Designing a minibinder for the UPF0102 protein C900_02111

The target is UPF0102 protein C900_02111, from Bacteroidota.

Target sequence: MPKDKKTKTSSRKQEASHQKTGREGEAAACDFLIKKGYEILETNYRYKKSEIDIIAKKEQLLVFIEVKTKSYSSFGYPEEAVNTRKAQKVIEGAENYIYELNWEKNIRFDIIAIDNSTNEILHLEDAFY

Starting binder: PPYTKEEYLEYLETAKKIDEFIEKYVKDKKDADFFYRVMDIFGGNLVAFIALYRYLKEKYLGQ

Computed backbone of the complex, before any changes:
Amino acid sequence: MPKDKKTKTSSRKQEASHQKTGREGEAAACDFLIKKGYEILETNYRYKKSEIDIIAKKEQLLVFIEVKTKSYSSFGYPEEAVNTRKAQKVIEGAENYIYELNWEKNIRFDIIAIDNSTNEILHLEDAFY
Amino acid sequence: PPYTKEEYLEYLETAKKIDEFIEKYVKDKKDADFFYRVMDIFGGNLVAFIALYRYLKEKYLGQ
């Protein structure tokens, strides 16, 4: 139905029209992960104040992934520069997802960097710890 | 608050370590250029820089 991932956005074309680079990066990351044998379980998962870009599974490993693309500015803003609290919020969402799924096996937190100018991708496995 | 003074100093230290690592150990120019672009992508994100530095040490030194 149009309100799920098939429509790319649930209710908001204004956001999509101005945020396409971020959505294109997430789509590329999903395709990259699928080619590496991951099953995509969620995109843009939200729980309270947390947001997780991709939740994926490979064999008995549940992986929570943050996707980073080049920002407009080469310099990060203060909240982006040293944002350990974003990591804490990702952990909160991940804990909720693990609880809801009753997942009892291994988990991992990854970062995927995408250079939109070259389409080169770097997958940093086990990046949060 | 998104960071402490200590976290900011760790970010700067980590950035310097990555730069020095690429200069010393990443001999393929195209690979080095790519890792510098990844640093730009991560721009000021301490967690991502720590992860990148750990990845580089493992990839090039087996650590």

All structures and binding outcomes here are computed predictions, not assay results.

Trial 1. Problem: The template, meaning the best binder so far, receives P2N, G43P and R54K. Its loop residues Pro2 and Gly43 only graze the target, while Arg54 hydrogen-bonds to the backbone of target Asp126. Is predicted binding tightened or loosened? Solution: Loosened, by the look of it. The variant cannot be placed reliably. Proline may strain the loop, but no swap is isolated.

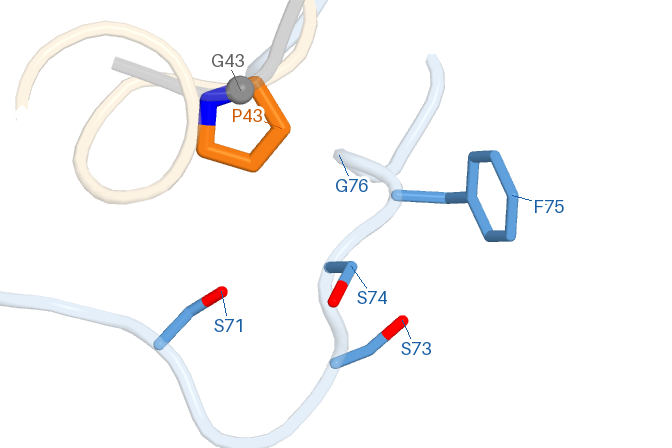
G43P overlaid on the template's pose near target Ser74 and Phe75, with the old side chain gray, the new one orange and target residues blue. Each close-up shows one of several predicted models, with close polar atoms joined by dashes; the text follows the consensus of the predictions, so the two can differ.

Trial 2. Problem: Binder Pro2 skims the target, Tyr3 rests on target Val82, and Phe34 lies against target Glu120 and Leu122. Is predicted binding lower or higher after P2N, Y3F and F34L? Solution: Lower. No dependable binding position emerges. A smaller residue at 34 may cover Leu122 less well, though any of the three could be responsible.

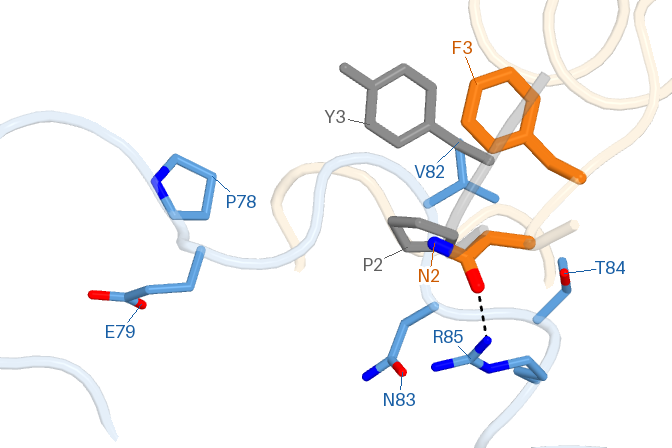
P2N and Y3F near target Pro78, Val82 and Arg85.

Trial 3. Problem: F34G, F35E and R54M replace two helix 2 rings touching target Leu122 and the arginine bonded to target Asp126. Which is predicted to bind more tightly, variant or template? Solution: The template. The variant's placement is uncertain. Stripping one ring and putting a charge in place of the other plausibly spoils a hydrophobic patch.

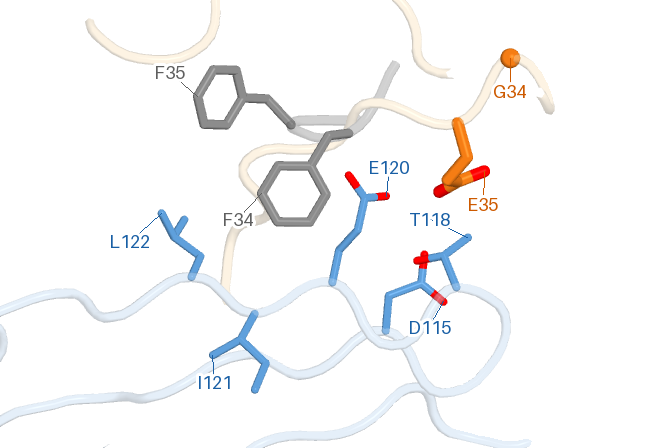
F34G and F35E overlaid on the template's pose near target Glu120 and Leu122.

Trial 4. Problem: Binder Tyr3 leans on target Val82. Y3M would impair predicted recognition: true? Solution: Not true; it stays about steady. Methionine only brushes target Val82 and Asn83, so the ring seems dispensable in this template.

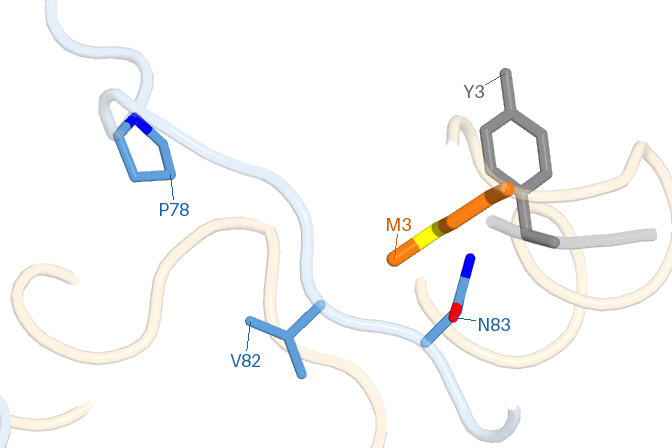
Y3M near target Pro78, Val82 and Asn83.

Trial 5. Problem: Binder Arg37 forms salt bridges with target Asp115 and Glu120, Gly44 shares a backbone hydrogen bond with target Val82, and Ala48 grazes target Ile111 and Leu124. Do R37T, G44L and A48V damage predicted binding? Solution: They do, leaving no trustworthy complex. Threonine cannot make those salt bridges, and the two larger side chains may crowd the interface.

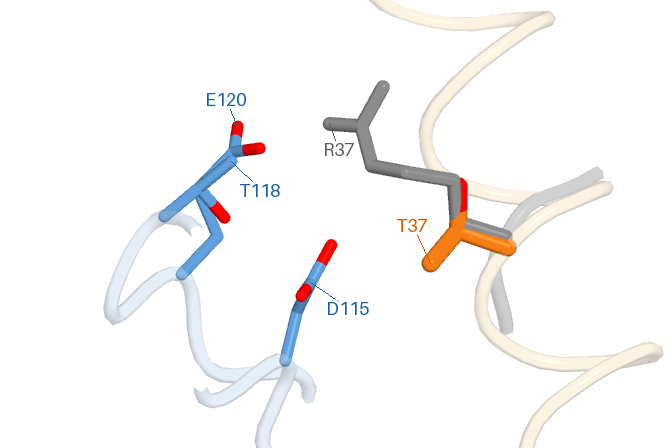
R37T overlaid on the template's pose near target Asp115 and Glu120.

Trial 6. Problem: Binder Asn45, in the loop between helices 2 and 3, lightly touches target Lys68, Glu80 and Ala81. Which way does predicted affinity move with N45D? Solution: Sharply upward, and this becomes the template. Asp45 forms a salt bridge with target Lys68 and a hydrogen bond to target Asn83. These gains apparently outweigh repulsion from nearby target Glu66.

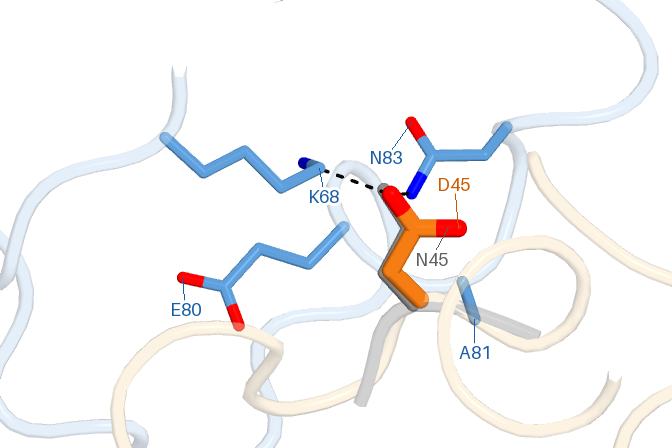
N45D near target Lys68 and Asn83.

Trial 7. Problem: Binder Pro1 skims target Arg85, Tyr3 now meets target Pro78 and Val82, and Gly43 grazes target Ser74 and Glu80. Do P1S, Y3M and G43A tighten or loosen predicted binding? Solution: They loosen it. Ser1 makes only glancing contact, and Met3 and Ala43 make none that lasts. Losing the ring may be the cost, despite added contacts along helix 2.

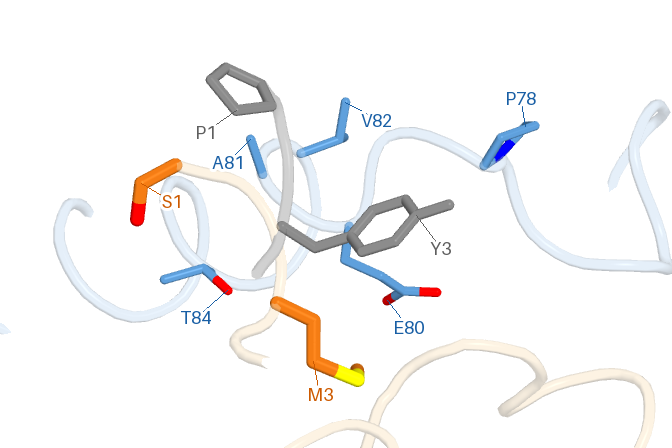
Y3M and P1S near target Pro78, Val82 and Thr84.

Trial 8. Problem: Binder Pro1 and Gly43 sit at the interface's edge, and Glu58 in helix 3 has no lasting target contact. Is predicted binding lower or higher after P1S, G43A and E58K? Solution: Higher, and all three swaps are carried forward. Binder Phe35 settles against target Leu122, but the new residues touch little or nothing, so the gain has no clear source.

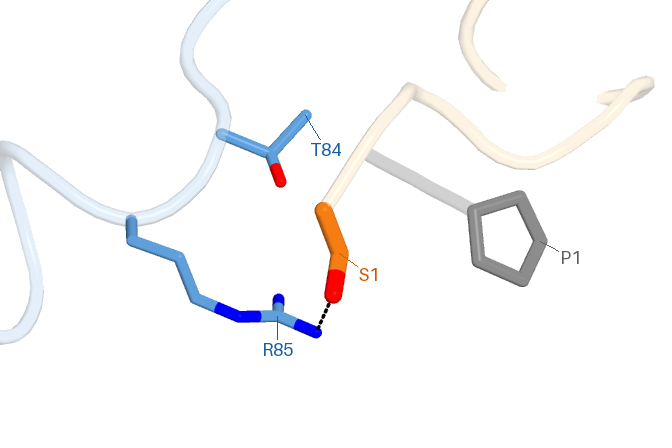
P1S near target Thr84 and Arg85, with the old binder overlaid on the new pose.

Trial 9. Problem: Binder Lys16, in helix 1, does not engage the target. Which is predicted to bind more tightly, the K16A variant or the template? Solution: Neither; they look equivalent, and the template stays. Alanine is also out of contact, which probably explains the indifference.

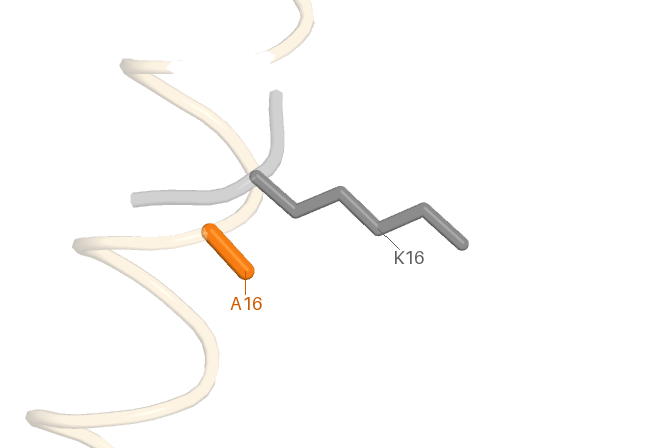
K16A, with no target residue close enough to draw.

Trial 10. Problem: Binder Tyr3 still rests on target Val82. In this template, Y3M would impair predicted recognition: true? Solution: True. Methionine leaves Val82 and merely brushes target Asn83. The same swap was neutral in trial 4, suggesting that the ring matters more in templates carrying Asp45.

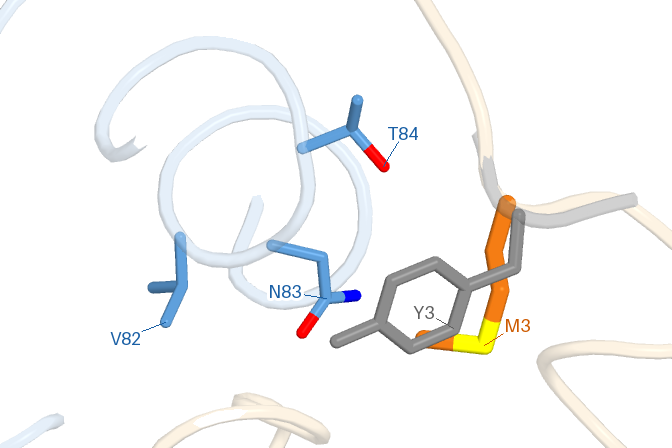
Y3M near target Val82, Asn83 and Thr84.

Trial 11. Problem: Binder Ala43 grazes target Glu80. Does A43R damage predicted binding? Solution: It doesn't; binding is stable, and the template stays. Arginine lies against target Phe75 without a salt bridge to Glu80. This edge seems to offer room but little reward.

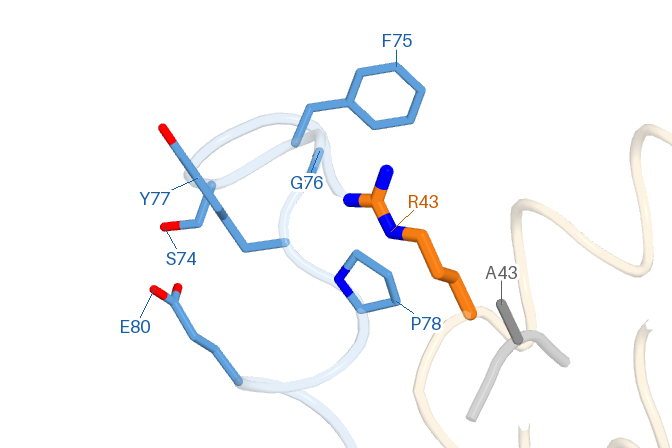
A43R near target Phe75 and Glu80.

Trial 12. Problem: Binder Phe35 touches target Leu122, Asp45 pairs with target Lys68, and Arg54 now only skims target Asp126 and Ala127. Which way does predicted affinity move with F35Y, D45S and R54K? Solution: Steeply downward. Tyr35 loosens from Leu122 and Ser45 loses the salt bridge, although Lys54 gains one with Asp126. Given trial 6, the missing charge at 45 is the likeliest cause.

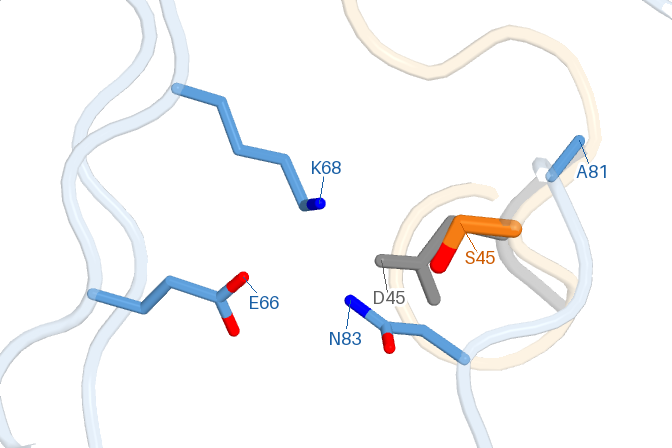
D45S near target Glu66, Lys68 and Asn83.

Trial 13. Problem: Binder Ser1 brushes target Val82 and Arg85, Tyr3 covers that valine, and Arg54 skims target Asp126. Do S1T, Y3I and R54M tighten or loosen predicted binding? Solution: They loosen it. Thr1 still grazes Arg85, Ile3 keeps the Val82 contact, and Met54 loses touch. Isoleucine may be a poor substitute for a broad ring, but the contacts do not settle the cause.

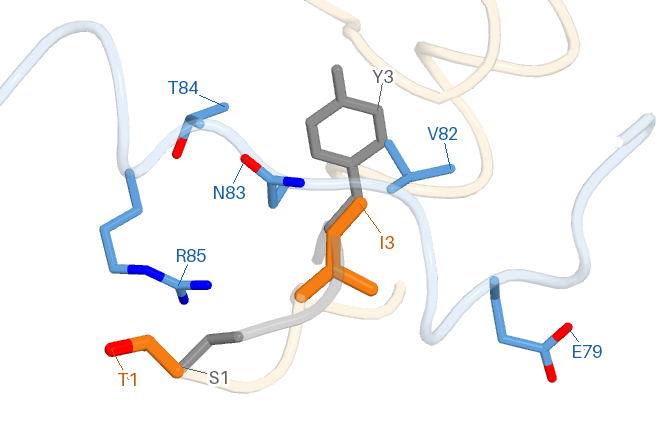
Y3I and S1T near target Val82 and Arg85.

Trial 14. Problem: Binder Phe42, in helix 2, nestles among target Lys68, Ile111, Ala113 and Leu124, while Tyr3 meets target Val82 and Ala43 grazes target Glu80. Is predicted binding lower or higher after Y3V, F42W and A43I? Solution: Much lower. Val3 retains its contact, Trp42 also reaches target Ile112, and Ile43 brushes Lys68. Binder Asp45 no longer lies snugly against Lys68, perhaps because the added bulk disturbs that pair.

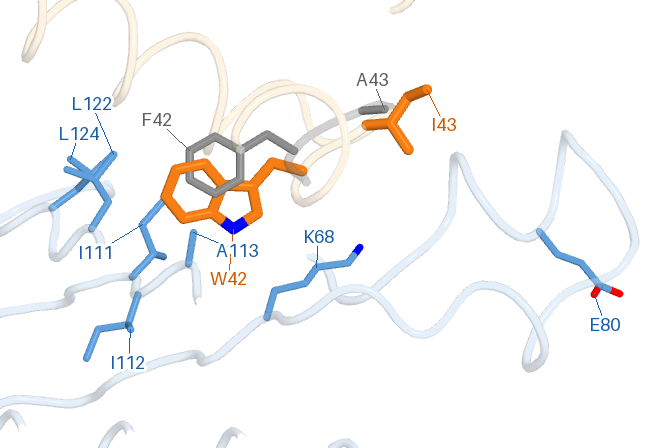
F42W and A43I near target Lys68, Ile111 and Leu124.

Trial 15. Problem: Binder Lys5, in helix 1, has no persistent target contact. Which is predicted to bind more tightly, the K5E variant or the template? Solution: The variant, which becomes the template. Glu5 is also out of contact, so the interface does not explain the gain. A negative charge near the start of a helix may stabilize it.

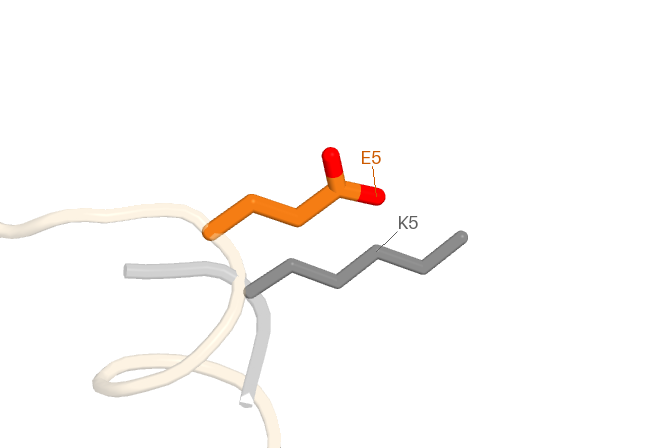
K5E, with no target residue close enough to draw.

Trial 16. Problem: Binder Ala43 now lightly touches target Phe75 and Ala81. A43G would impair predicted recognition: true? Solution: Not true; it holds steady, and the template is retained. Glycine makes no lasting contact, and binder Ala48 slips off target Lys68. The methyl group at 43 apparently contributes little.

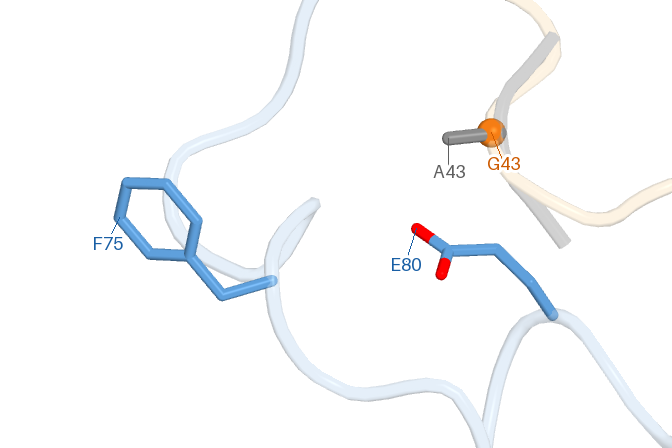
A43G near target Phe75 and Glu80.

Trial 17. Problem: Binder Phe42 sits among target Lys68, Ile111, Ala113 and Leu124. Does F42W alone damage predicted binding? Solution: It does, severely. Tryptophan keeps those neighbours and adds target Leu122, but binder Asp45 and Ala48 both lose their snug fit against Lys68. The larger ring probably overfills the site, which could also account for trial 14.

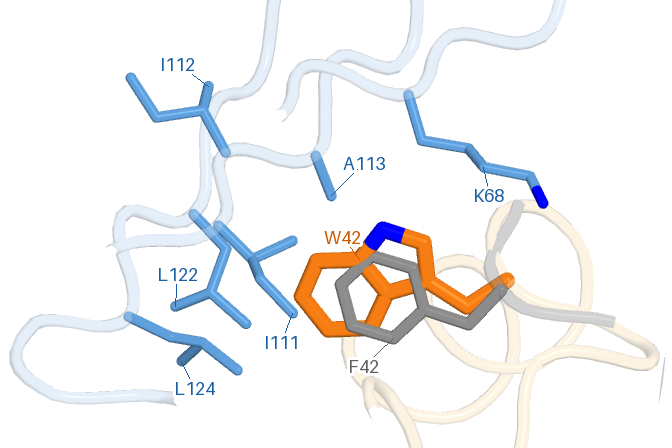
F42W near target Lys68, Ile111, Ala113 and Leu122.

Trial 18. Problem: Binder Arg54, in helix 3, skims target Asp126 and Ala127. Which way does predicted affinity move with R54H? Solution: Essentially nowhere, and the template stays. Histidine has no steady partner, suggesting that the arginine's light contact adds little.

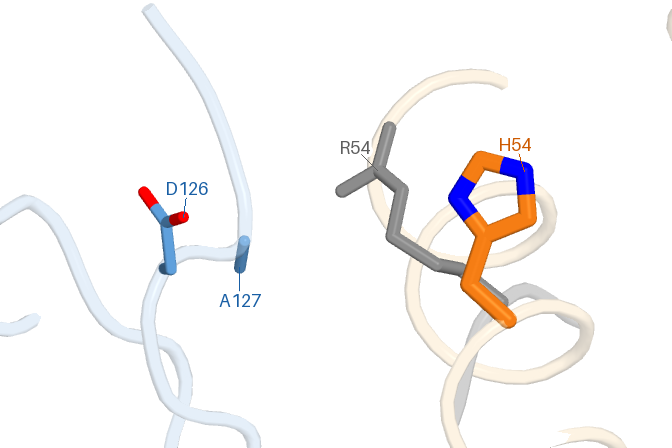
R54H near target Asp126 and Ala127.

The best design is the template from trial 15. It carries P1S, K5E, G43A, N45D and E58K, and is predicted to bind far better than the starting binder, in a confidently modelled complex.

Final binder: SPYTEEEYLEYLETAKKIDEFIEKYVKDKKDADFFYRVMDIFAGDLVAFIALYRYLKKKYLGQ

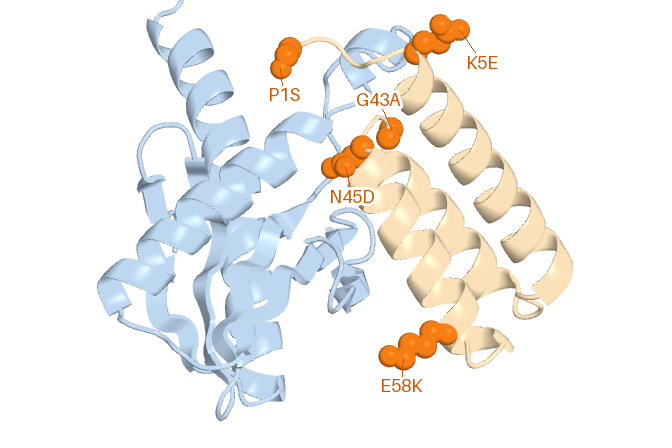
The final complex, with the target pale blue, the binder pale orange and side chains that differ from the start as orange spheres.

The predictions favor a binder built around target Lys68: aspartate at binder position 45 to pair with its charge, Ile41 and Ala48 alongside, and phenylalanine at 42 reaching target Ile111, Ala113 and Leu124. They also favor keeping tyrosine at 3 over target Pro78 and Val82.

Other modelled contacts look worth preserving, though none was tested alone. Binder Phe34, Phe35, Val38 and Tyr55 give target Leu122 a hydrophobic cover, Arg37 supplies a positive charge for target Asp115 and Glu120, and Gly44 bonds to the backbone of target Val82. Binder positions 16, 43 and 54 each tolerate the swaps tried singly, and glutamate is favored at 5 despite making no contact. The predictions argue against tryptophan at 42, a neutral residue at 45 and, once Asp45 is present, methionine at 3.